Side-chain changes in a minibinder against a bacterial amidase domain

Target, a bacterial N-acetylmuramoyl-L-alanine amidase domain-containing protein: MKIINKCLIKEEFEEYIKKKRISRKIDKVVLHHTWDTIEQWQKGEVSCNYYKKMYEEKGWESGPHLFVAPEGIWLFTDINIQGTHSNEGNRGSIGIEMVGRYDDRLPSGKVWENTKAVLKVLLTKLNLKLKDIRFHREYNPHKSCPGKAVTKKWLRAQLKNCLI

Starting minibinder, 83 residues: MDPFDLLRRAVRSGRREDIAAFQIAVFSERDPEAKRRELVRLVRRGREDARRGEIPESDLRDLIKGLADHDDDIDADELLALV

The site on the target combined a helical face carrying Tyr50, Met54, Glu57 and Lys58 with a region of mostly loops that included His33 through Asp36, Asn87 and the stretch from Asn140 to Cys145. The binder's second helix lay along the helical face, while its fourth helix and the following loop met the loop region. Every structure and binding outcome described here was computed, and none was measured. Each candidate was built on the baseline, the best design up to that point, and compared with it.

Candidate 1 changed aspartate 75 to asparagine and outperformed the starting design in silico. This binder loop position rested against target His142 before and after, so the change removed a negative charge while keeping the size and the contact. Elsewhere, target Met54 gained a contact with binder Ile24 and lost one with binder His70. A neutral amide may have suited a loop already rich in aspartates, although the contacts gave no clear cause. This candidate became the baseline.

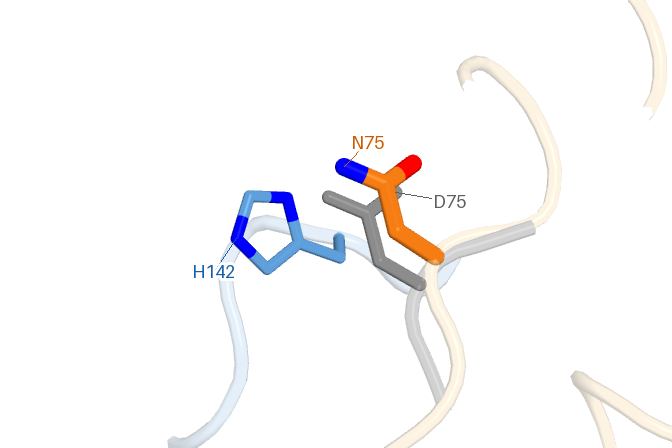
Aspartate 75 to asparagine beside target His142, with the old side chain in gray, the new one in orange and target residues in blue. The close-ups each come from a single predicted structure, whose polar contacts are dashed; the text goes by what most predictions agree on, which may be fewer bonds.

Candidate 2 combined arginine 30 to histidine with aspartate 69 to tyrosine, and the pair was computed to be unfavorable. In the loop after helix 2, His30 kept the arginine's contacts with target Glu57 and Lys58 and added a hydrogen bond to the Lys58 backbone. In helix 4, Asp69 had hydrogen-bonded to target His33 and, through the backbone, to Lys143. Tyr69 instead bonded to the His33 backbone, lay across His33, Thr34 and Trp35, and gave up Lys143. Binder His70 also lost its bond to the Thr34 backbone. The bulky ring may have disturbed its neighbor, but the effects of the changes could not be separated. Neither was kept.

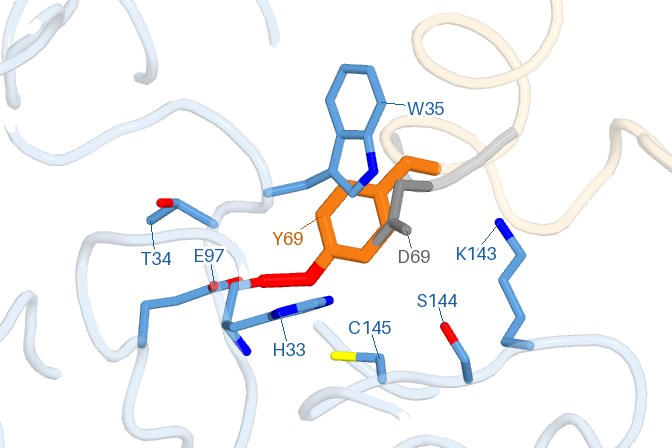
Aspartate 69 to tyrosine, shown with target His33, Thr34, Trp35 and Lys143 among the surrounding residues.

In candidate 3, glutamate 38 to valine together with leucine 67 to threonine outperformed the baseline in silico. These positions, in binder helices 3 and 4, made no consistent contact with the target before or after. The only gain was a contact between binder Asp72 and target Lys143. An indirect effect on how the helices sat was possible, but the contacts did not establish it or show which change mattered. Both were carried forward.

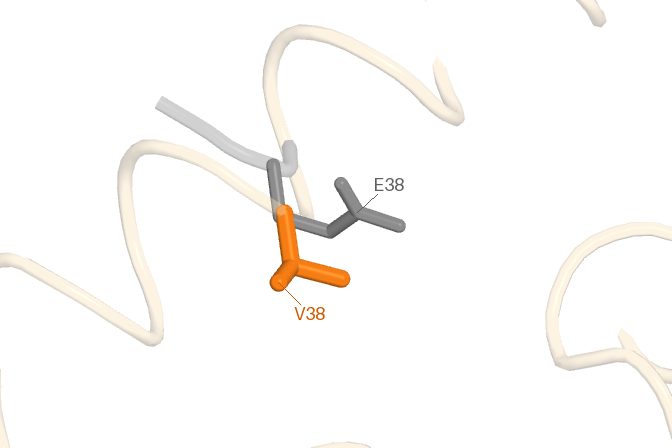
Glutamate 38 to valine, with no target residue near enough to be drawn.

Candidate 4, histidine 70 to serine, underperformed by a wide margin in silico. From helix 4, the histidine had hydrogen-bonded to the backbone of target Thr34 and to Asp36. Serine retained only the backbone bond to target Lys58, and a new contact between binder Asp62 and target Trp35 did not compensate. Although serine can form hydrogen bonds, it was probably too short to reach the ring's partners. The baseline kept its histidine.

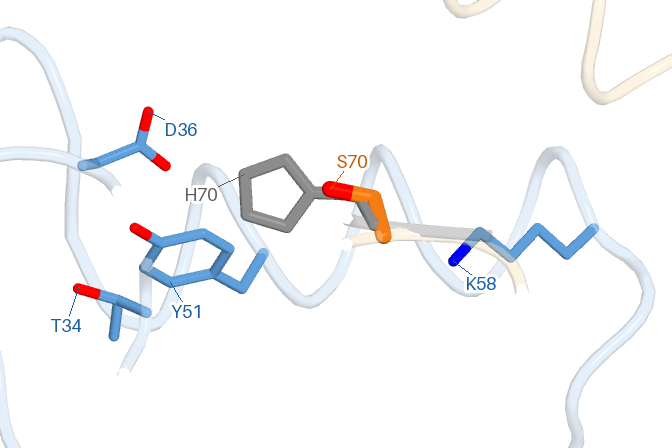
Histidine 70 to serine among target Thr34, Asp36, Tyr51 and Lys58.

Candidate 5 changed histidine 70 to valine, which was computed to be unfavorable, though less severely than serine. The same bonds to target Thr34 and Asp36 disappeared, the Lys58 backbone bond survived, and binder Asp62 again met Trp35. Valine has no polar side-chain atoms to offer those partners. Its extra bulk may have softened the loss, but the contacts did not distinguish it from serine. It was discarded.

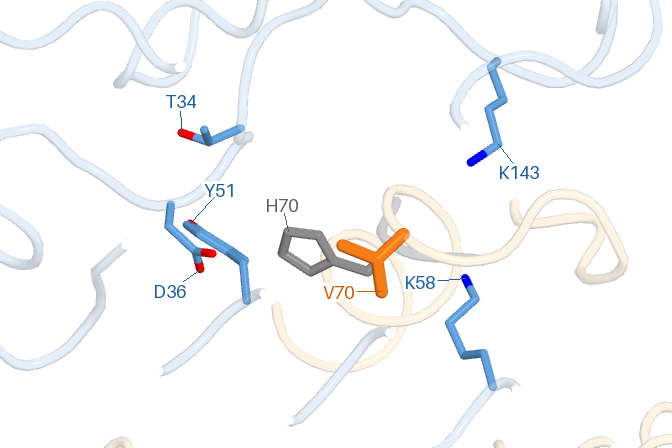
Histidine 70 to valine, with target Thr34, Asp36, Tyr51, Lys58 and Lys143.

With arginine 30 to glutamate, candidate 6 underperformed in silico. The arginine had leaned against target Lys58 from the binder loop, whereas glutamate had no lasting partner on the target. Reversing the charge near target Glu56 and Glu57 plausibly introduced repulsion, despite the nearby lysine. Arg30 was retained.

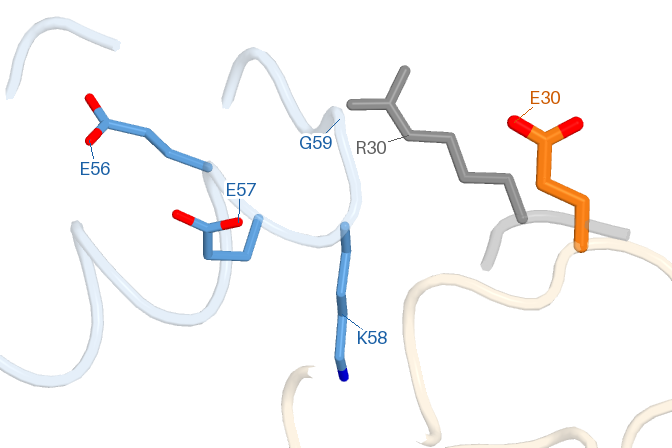
Arginine 30 to glutamate near target Glu56, Glu57, Lys58 and Gly59.

Candidate 7 changed serine 28 to alanine and was computed to be about neutral. Both small side chains only grazed target Glu57 from helix 2, so the serine hydroxyl appeared to contribute little. The baseline stayed as it was.

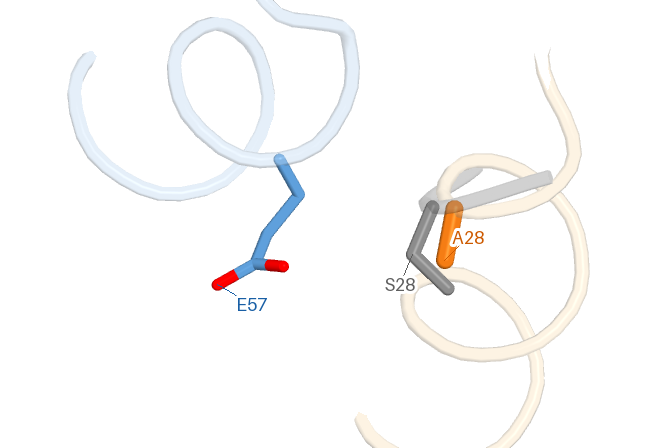
Serine 28 to alanine opposite target Glu57.

Arginine 30 to leucine, in candidate 8, was computed to be strongly unfavorable. Leucine still lay against target Lys58, so the contacts did not explain the size of the loss. Taken with the glutamate result, it suggested that touching Lys58 was not enough, and that a long, positively charged side chain suited this polar edge of the site. The change was dropped.

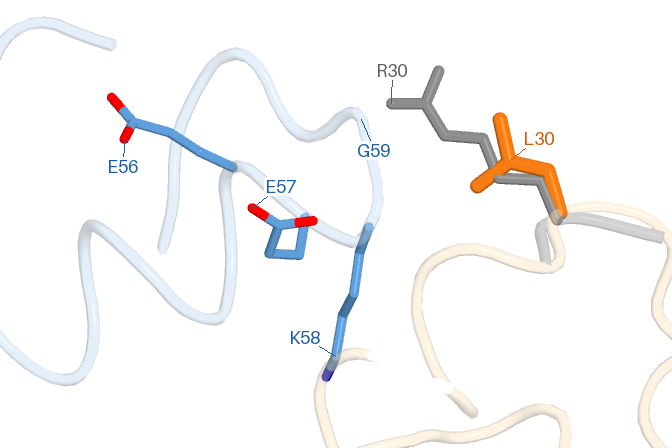
Arginine 30 to leucine beside the target stretch from Glu56 to Gly59.

Candidate 9 carried aspartate 69 to leucine and underperformed markedly in silico. Leucine preserved the contact with target Trp35 and the backbone bond to Lys143, and it additionally touched Thr34 and Cys145. Binder Asp62 reached Trp35, while binder Asp72 lost its contact with Lys143. Broader contact was therefore no advantage here. A likely reason was that a hydrocarbon side chain could not satisfy the polar groups around target His33, with which the aspartate had bonded in an earlier model. Asp69 remained.

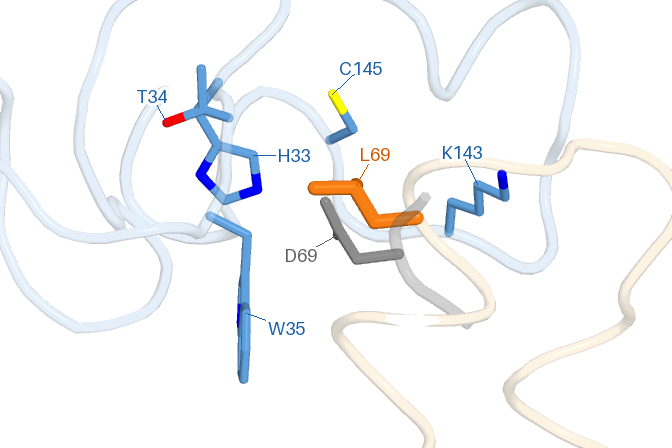
Aspartate 69 to leucine amid target His33, Thr34, Trp35, Lys143 and Cys145.

For candidate 10, phenylalanine 27 to lysine was computed to be highly unfavorable. The phenylalanine in helix 2 had covered target Met54, Glu57 and Lys58. With lysine, the binder could not be placed reliably, so there were no new contacts to interpret. An aromatic ring can rest on methionine and on the hydrocarbon stems of charged residues, and a flexible, charged side chain presumably could not replace that surface. The baseline was unchanged.

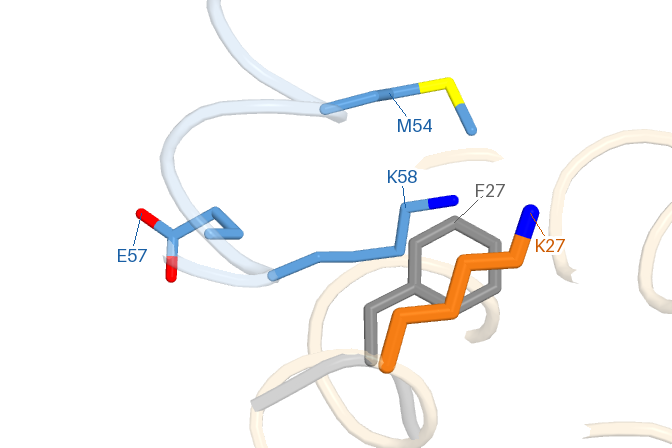
Phenylalanine 27 to lysine, with target Met54, Glu57 and Lys58.

Candidate 11 changed histidine 70 to arginine and underperformed the baseline in silico. Arginine formed a salt bridge with target Asp36 and kept the backbone bond to Lys58, but it lost the hydrogen bond to the Thr34 backbone. Serine and valine had lost that bond too, which suggested that histidine's value lay in reaching Thr34 and Asp36 together. The arginine was not adopted.

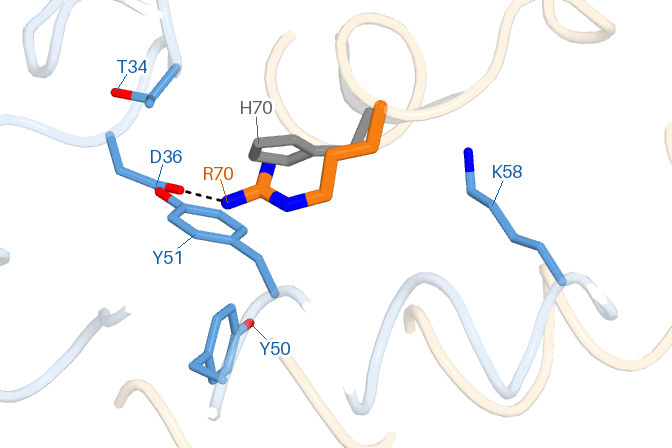
Histidine 70 to arginine among target Thr34, Asp36, Tyr50, Tyr51 and Lys58.

In candidate 12, serine 28 to arginine was computed to be favorable. Where serine had only brushed target Glu57, arginine formed a salt bridge with it, and binder Ala20 gained a contact with target Met54. Since alanine had made no difference here, the benefit probably came from having both the reach and the charge to engage the glutamate. This candidate became the baseline.

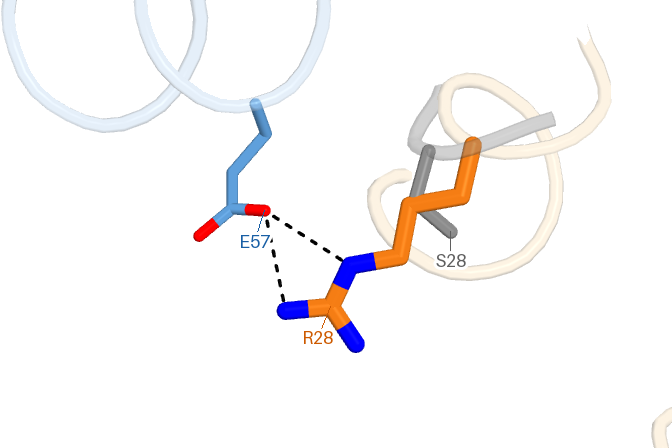
Serine 28 to arginine next to target Glu57.

Candidate 13 paired alanine 20 to proline with aspartate 69 to leucine and underperformed heavily in silico. In the baseline, Ala20 sat against target Tyr50 and Met54, while Asp69 engaged His33, Trp35 and Lys143. The candidate gave no dependable bound arrangement. Proline lacks the backbone NH that a helix uses for hydrogen bonding and may have distorted helix 2. However, Leu69 alone had already caused a large predicted loss, so the proline's share was unknown. Both changes were set aside.

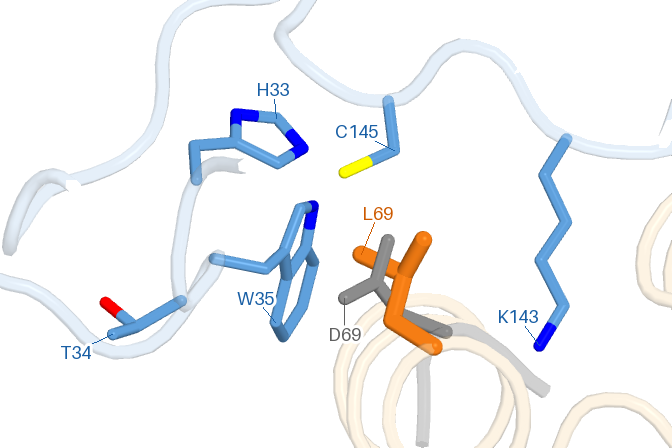
Aspartate 69 to leucine, shown with target His33, Thr34, Trp35, Lys143 and Cys145.

Candidate 14, aspartate 69 to asparagine, performed on a par with the baseline in silico. Asparagine kept the aspartate's interactions with target His33, Trp35 and Lys143 and added hydrogen bonds to the backbones of His33 and Thr34. Binder Phe27, Asp62 and His70 picked up contacts with target Glu57, Trp35 and Tyr51, respectively, without net benefit. Compared with leucine, this suggested that the position needed a compact polar group more than a negative charge. The baseline kept Asp69.

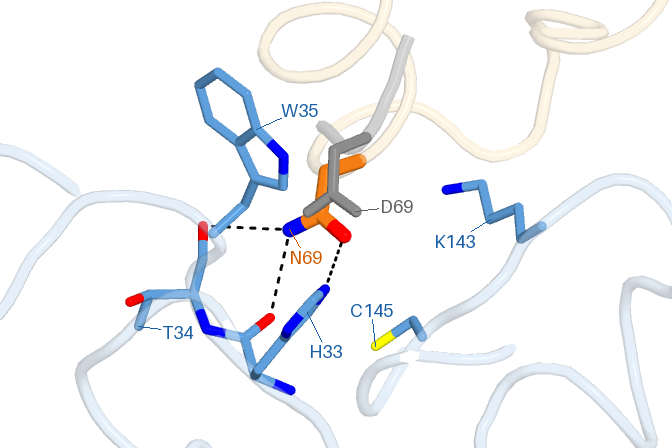
Aspartate 69 to asparagine near target His33, Thr34, Trp35, Lys143 and Cys145.

Candidate 15 made the change of phenylalanine 27 to lysine on the baseline containing Arg28, and it was computed to be strongly unfavorable. The ring had rested on target Met54 and Lys58, and once more its replacement left the binder without a reliable placement. The neighboring salt bridge apparently could not stand in for the aromatic contact. Phe27 was kept.

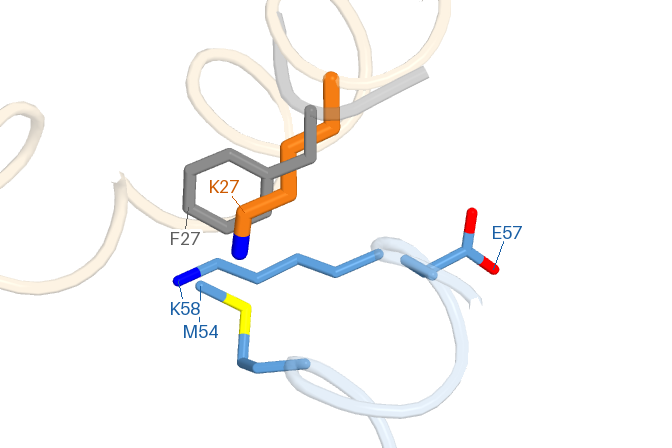
Phenylalanine 27 to lysine facing target Met54, Glu57 and Lys58.

The best design overall was candidate 12, which carried Arg28, Val38, Thr67 and Asn75. It far outperformed the starting design in silico, and its interface was predicted with confidence.

Final sequence: MDPFDLLRRAVRSGRREDIAAFQIAVFRERDPEAKRRVLVRLVRRGREDARRGEIPESDLRDLIKGTADHDDDINADELLALV

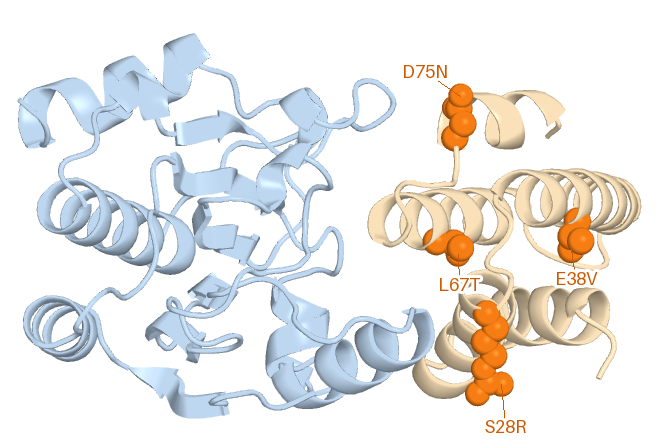
The whole final complex, with the target in pale blue, the binder in pale orange and the side chains that differ from the start as orange spheres.

On the target's helical face, the predictions favored an aromatic ring at binder position 27 over Met54 and Lys58, an arginine at 28 to pair with Glu57, and an arginine at 30 beside Lys58. In the loop region, they favored histidine at binder position 70 to join Thr34 and Asp36, aspartate or asparagine at 69 near His33 and Trp35, and asparagine over aspartate at 75 against His142. Val38 and Thr67 were favored as a pair, without direct target contact.

Other binder residues supported the final modelled interface but were never changed on their own. Arg16 engaged target Asp36 and Tyr50, Ala20 and Ile24 lay against Met54, Lys65 rested on Trp35, and Asp72 linked Asn87, His136, Asn140 and Lys143. The predictions argued against lysine at binder position 27, glutamate or leucine at 30, leucine at 69, and serine, valine or arginine at 70. Overall, they favored matching each side chain's reach and polarity to its partners over simply adding contact.